Q: What is the target, and where is the site?

A: It is a SUKH-4 immunity protein from Paenibacillus, or possibly one domain of it. The site combines a helical stretch near the C-terminus with neighbouring loops and strands, offering acidic and aromatic side chains. All structures and binding effects here are model predictions, not experimental findings.

Q: The target sequence is: MDFDIKEIIKYYGEDVWQYKLNDLLNVGISRENANFISSSGLPKVFSDFIFFEFEKFEKITFKNTNIIKIGQFSFGEHGLFLKENEDELFASSSYHEPEIYIMNKNIETFFLFHLIKNKIAINMIERNKFNSFDYALELKKVYNENDYVAMEDQEGYWSHLVEDYETGL

The starting design, a 65-residue minibinder, is: MERGVDFLIDALRARLEKRGLKASHLFKFAAARYIKANFPEELHEELLRIFERRKRELIEEFKRR

How do they meet?

A: The binder's first helix lies against target E155, E163, D164 and the tail ending at L169. A loop meets target Y95, Y101 and H160, and the second helix reaches D48, F73 and F75. Below, residues numbered 48 or higher are the target's, and lower numbers are the binder's.

Q: The first round changes F to L at position 29, where the second helix rests on target D48, F73 and F75. Is that predicted to help or hurt?

A: It helps greatly in the prediction, and L29 enters the running best. Leucine keeps those contacts and adds target Y157, though binder H25 loses H160. A branched side chain probably fits among these rings better than a flat one.

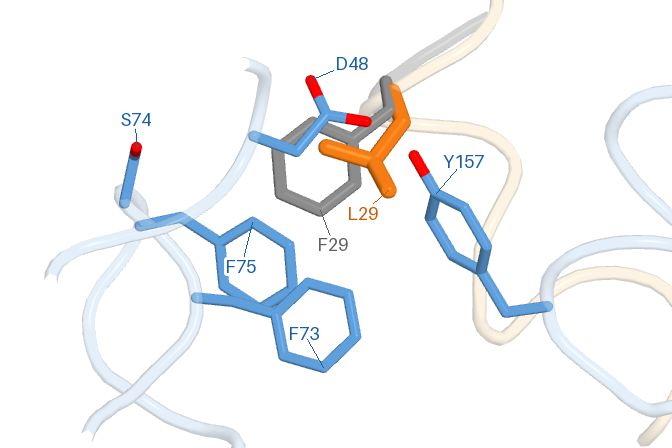
F to L at position 29 beside target D48, F73, F75 and Y157, with the old side chain gray, the new one orange and target residues blue. Dashes in these pictures mark polar contacts in a single prediction; the text goes by what most predictions agree on, which may be fewer bonds.

Q: Take L to Y at position 29 and R to H at position 33. L29 sits in that aromatic pocket, and R33 forms salt bridges with target D48 and D164. Is the predicted binding tighter or looser than the running best?

A: Far looser. Y29 hydrogen-bonds to the F75 backbone but loses D48 and Y157, while H33 only hydrogen-bonds to D48. Poorer packing and lost charge pairing may both contribute.

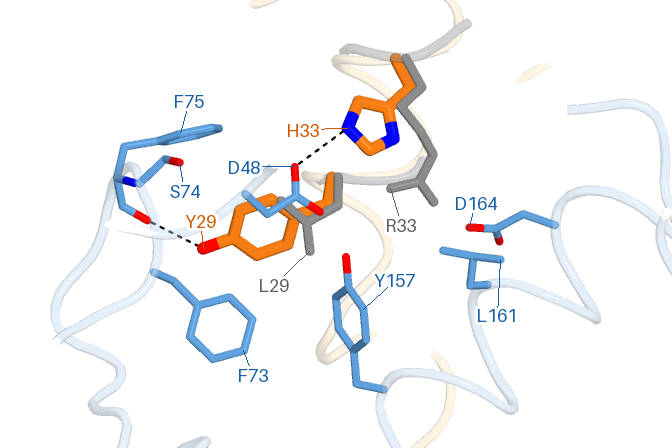
L to Y at position 29 and R to H at position 33, with target D48, F73, F75, Y157 and D164.

Q: Characterise the predicted outcome of L to F at position 26, A to P at position 30 and Y to K at position 34. L26 touches target F73, Y157 and H160, A30 touches D164, and Y34 touches L169.

A: Severely impaired binding, with no reliable placement on the target. Proline could disrupt the second helix, and the other mutations could spoil packing, but their effects cannot be separated.

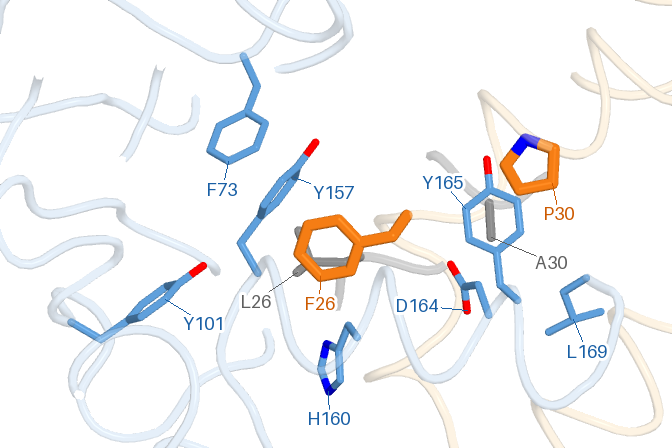
L to F at position 26 and A to P at position 30, near target F73, Y157, H160 and D164.

Q: Do G to P at position 4, A to V at position 11 and K to R at position 18 help or hurt? Of these, only A11 steadily touches the target, at L169.

A: They are predicted to hurt. V11 keeps L169 and R18 gains a salt bridge to E163, but binder F7 loses G168. An added salt bridge does not guarantee a better design.

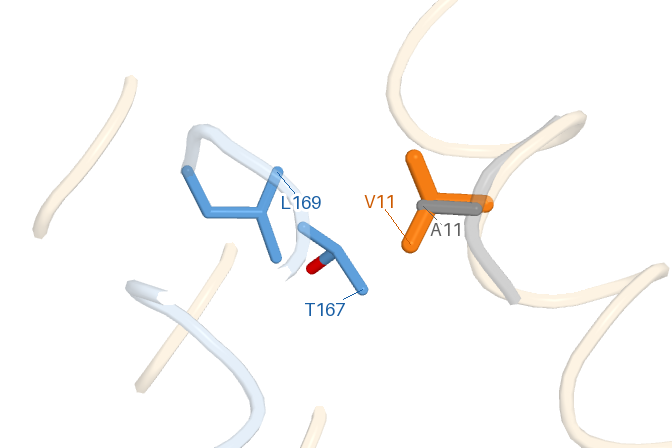
A to V at position 11, with target T167 and L169.

Q: Next come R to A at position 15, R to K at position 19 and L to V at position 26. R15 pairs with target E163 and D164, R19 with E155 and E163, and L26 lies against Y157 and H160. Tighter or looser?

A: Much looser by prediction, with no dependable pose. Alanine removes a charge, and lysine and valine shorten the reach, so any of them could be responsible.

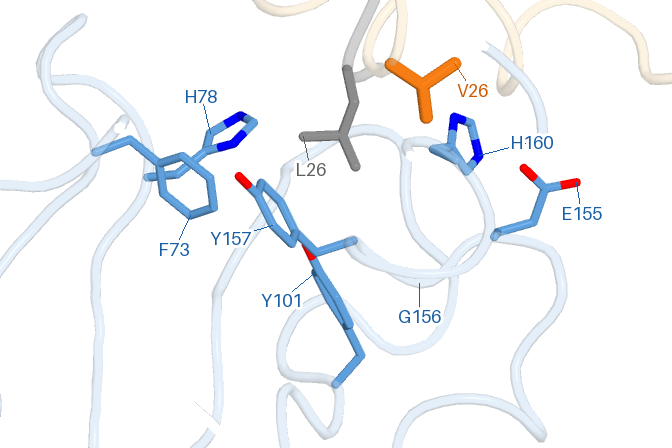
L to V at position 26, laid onto the earlier design's pose near target F73, Y157 and H160.

Q: Characterise F to L at position 7 with H to M at position 25. F7 covers target G168 and L169. H25 nestles among Y95, H96 and Y101, hydrogen-bonding to S93 and the E155 backbone.

A: Predicted binding is badly impaired, and the binder's position becomes uncertain. Methionine cannot reproduce histidine's hydrogen bonding, a plausible cause, though losing the F7 ring may also matter.

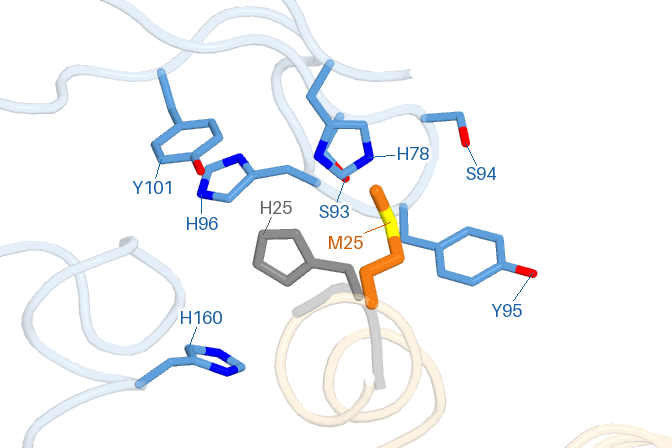
H to M at position 25, laid onto the earlier design's pose near target S93, Y95, H96 and Y101.

Q: L8 only grazes target L169. Does L to I at position 8 help or hurt?

A: It hurts heavily in the model, leaving no trustworthy pose. So marginal a contact does not explain this.

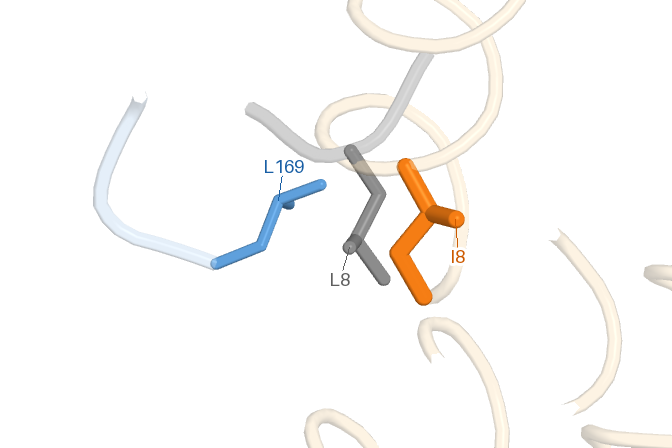
L to I at position 8, beside target L169.

Q: Consider L to F at position 29 with E to T at position 46. L29 contacts target D48, F73, F75 and Y157, while E46, in the third helix, has no stable contact. Tighter or looser?

A: Far looser, as predicted here. F29 misses Y157, binder H25 loses Y101, and T46 makes no lasting contact. This fits the pocket's apparent preference for leucine.

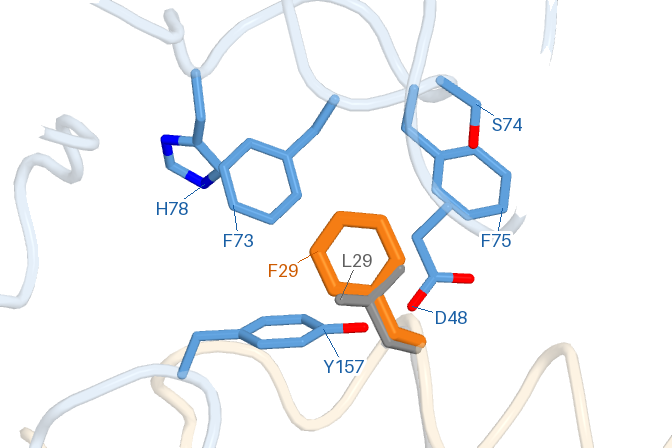
L to F at position 29, with target D48, F73, F75 and Y157.

Q: Characterise A to V at position 11 alone, where alanine rests against target L169.

A: Strongly impaired predicted binding. Valine still meets L169, but binder F7 loses G168, and H25 trades packing on S93 for H160. The extra bulk may shift the binder in this sequence context.

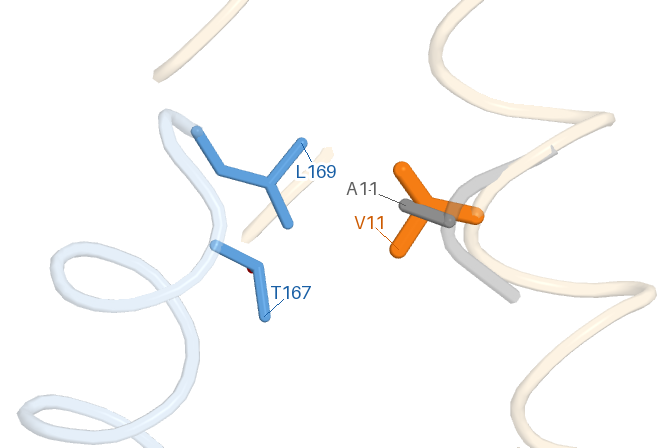
A to V at position 11, next to target T167 and L169.

Q: Do F to E at position 7, R to E at position 19 and L to D at position 21 help or hurt? F7 covers the target's tail, R19 pairs with E155 and E163, and L21 brushes Y95.

A: They are predicted to hurt badly, and no clear pose emerges. Added acids probably repel this acidic surface, and two of them replace hydrophobic side chains.

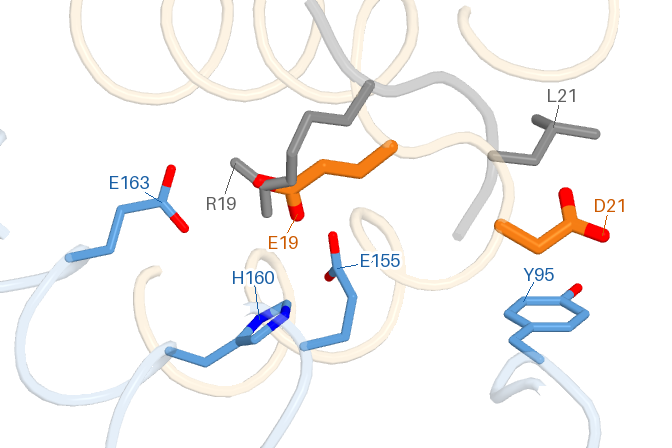
R to E at position 19 and L to D at position 21, laid onto the earlier design's pose near target Y95, E155 and E163.

Q: Now combine L to I at position 8, A to V at position 11 and L to E at position 43. L8 skims target L169, A11 rests on it, and L43, in the third helix, has no steady contact. Tighter or looser?

A: Tighter in the prediction, and all three join the running best. Their own contacts are unchanged, while binder R15 gains a hydrogen bond to the E163 backbone. I8 and V11 each fare poorly alone, so context seems to matter, but E43 is never tested separately and cannot take sole credit.

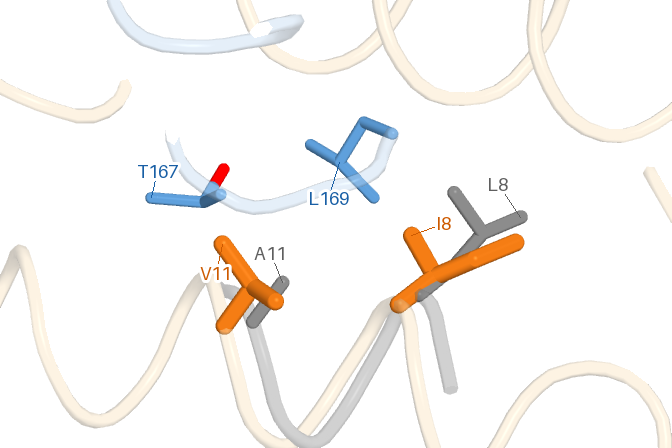
A to V at position 11 and L to I at position 8, with target T167 and L169.

Q: Characterise H to V at position 25 with R to Y at position 33. H25 hydrogen-bonds to target S93 and the E155 backbone, and R33 bridges D48 and D164.

A: Greatly impaired predicted binding, without a settled pose. Valine cannot form those hydrogen bonds, nor tyrosine those salt bridges, and either loss might suffice.

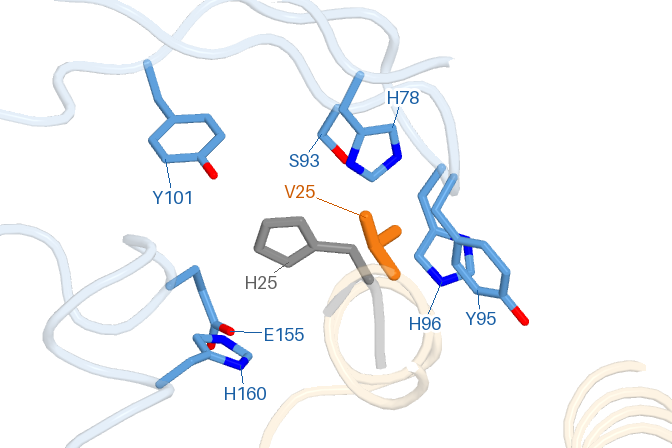
H to V at position 25, laid onto the earlier design's pose near target S93, Y95, Y101 and E155.

Q: Neither G4 nor E46 holds a steady target contact. Do G to P at position 4 and E to T at position 46 help or hurt?

A: They help in the model, and both are carried forward. Neither new residue contacts the target steadily. Binder R33 gains packing on L161, while R15 loses its bond to the E163 backbone. Proline might stiffen the start of the first helix, but the contacts give no clear explanation.

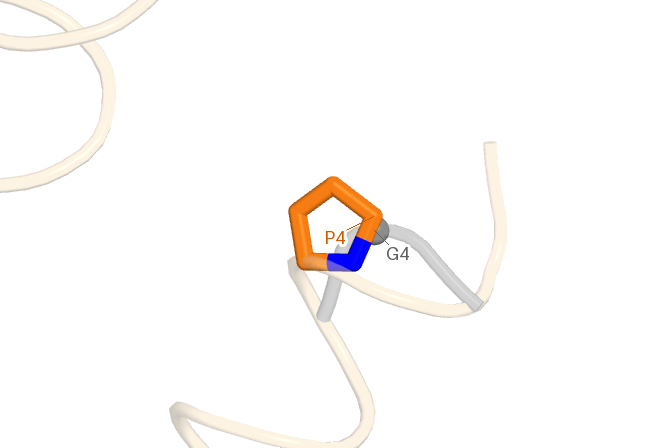
G to P at position 4, with no target residue close enough to be drawn.

Q: Take S to I at position 24, which lightly touches target Y95, and L to K at position 29, in the aromatic pocket. Tighter or looser?

A: Much looser by prediction. I24 packs against Y95, and K29 pairs with D48 but abandons F73, F75 and Y157. Binder R33 loses its D48 bridge, and H25 its bond to the E155 backbone. Small gains elsewhere apparently cannot repay these losses.

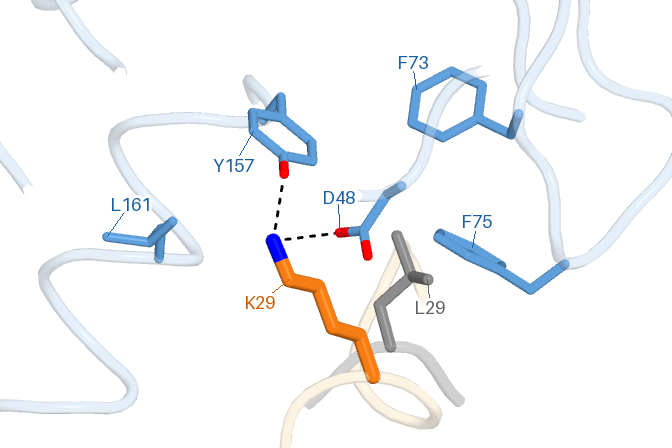
L to K at position 29, with target D48, F73, F75 and Y157.

Q: Characterise R to G at position 15 with R to E at position 19. Between them, these arginines pair with target E155, E163 and D164.

A: Predicted binding is severely impaired, with no reliable placement. Glycine removes a side chain and may weaken the helix, while glutamate would face like charges.

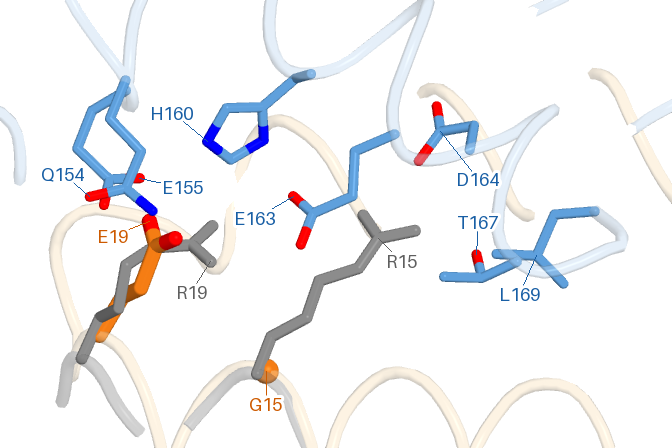
R to G at position 15 and R to E at position 19, laid onto the earlier design's pose near target E155, E163 and D164.

Q: Loop residue L21 now leans on target Y95. Does L to Y at position 21 help or hurt?

A: It is predicted to hurt greatly. Tyrosine still meets Y95, but binder R19, K22 and H25 lose packing on Q154, E155 and H96 respectively. The larger ring may displace the loop.

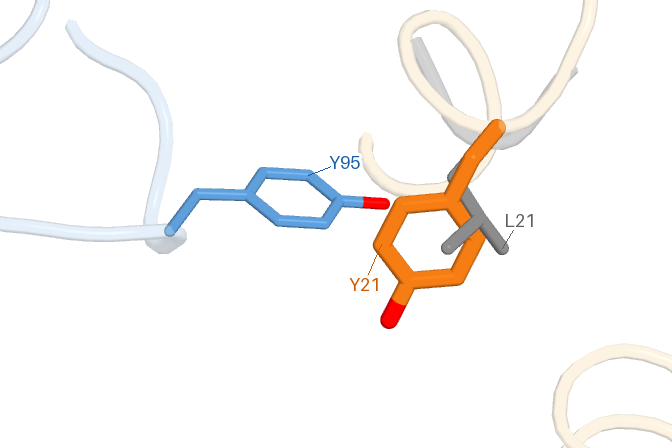
L to Y at position 21, beside target Y95.

Q: A30 has only glancing contact with target D164 and L169. Is A to G at position 30 tighter or looser?

A: Far looser in the model. Those glancing contacts persist, and binder H25 and F27 gain some packing, but F7 loses L169 and R19 loses Q154. Glycine probably makes the second helix less stable.

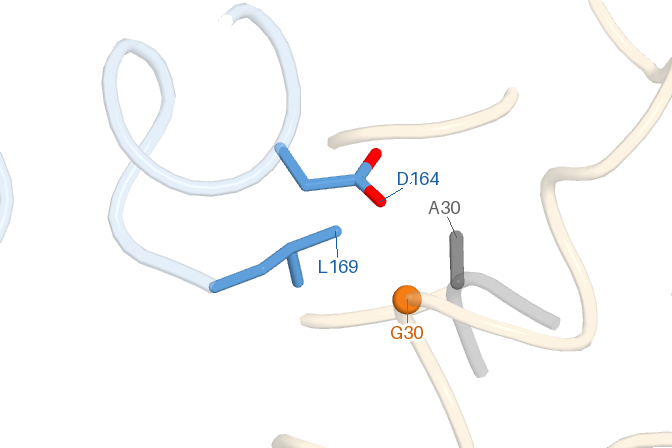
A to G at position 30, with target D164 and L169.

Q: Characterise V to I at position 11 with L to F at position 29. V11 touches target L169, and L29 touches D48, F73, F75 and Y157.

A: Strongly impaired predicted binding. I11 keeps L169, but binder F7 loses it, among other shifts. F29 again misses Y157, a likely contributor, though isoleucine may share the cost.

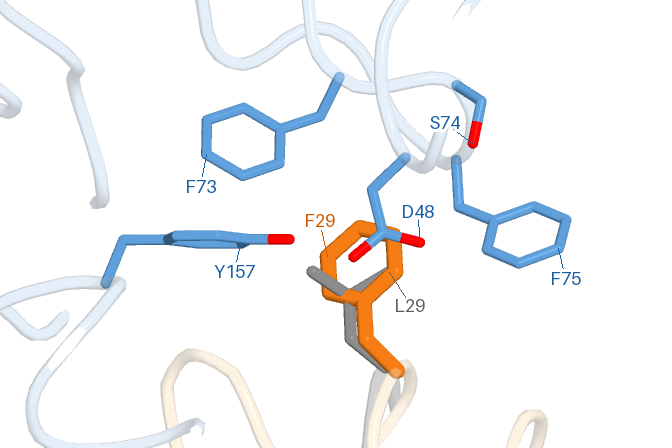
L to F at position 29, among target D48, F73, F75 and Y157.

Q: Do R to Q at position 15, R to H at position 19 and K to R at position 28 help or hurt? The arginines bridge to target E155, E163 and D164, and K28 just brushes F75.

A: They hurt badly in the prediction, and the pose is unresolved. Glutamine and histidine are polar but largely uncharged, so probably cannot replace the salt bridges. The effect of R28 is unknown.

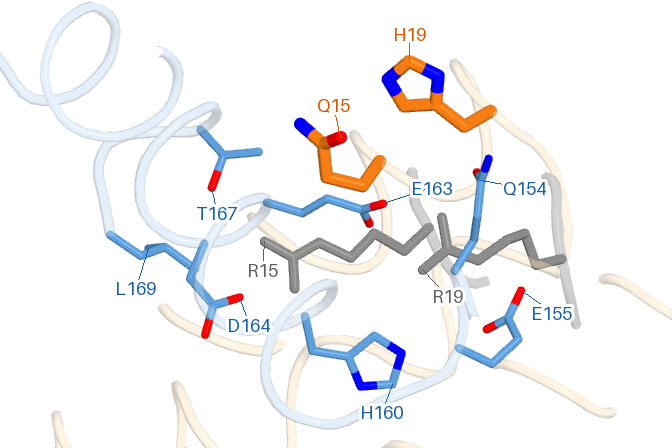
R to Q at position 15 and R to H at position 19, laid onto the earlier design's pose near target E155, E163 and D164.

Q: Which design is best overall?

A: The one carrying P4, I8, V11, L29, E43 and T46. Its modelled interface is confident, and its predicted binding is far better than the start's.

Its sequence is: MERPVDFIIDVLRARLEKRGLKASHLFKLAAARYIKANFPEEEHETLLRIFERRKRELIEEFKRR

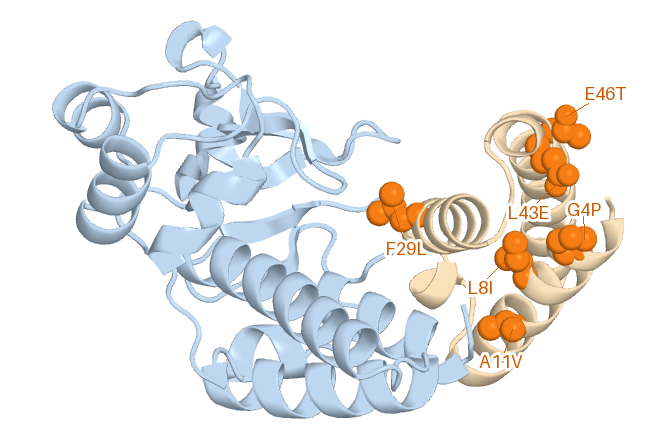
The final complex, with the target pale blue, the binder pale orange and side chains that differ from the start as orange spheres.

Q: What does this target want from a binder?

A: The predictions favor leucine at binder position 29, reaching target Y157 as well as F73 and F75. They favor long, positive side chains at 15, 19 and 33 facing the acids, and histidine at 25 bonding to S93 and the E155 backbone, although these residues change only alongside others. Hydrophobic packing completes the interface: binder L21 on Y95, L26 on Y157 and H160, and F7, V11 and Y34 on L169.

They disfavor rings or lysine at 29, tyrosine at 21, glycine or proline at 30, and acids facing the acidic patch. Mutations at 8 and 11, and those away from the interface, are best judged in combination.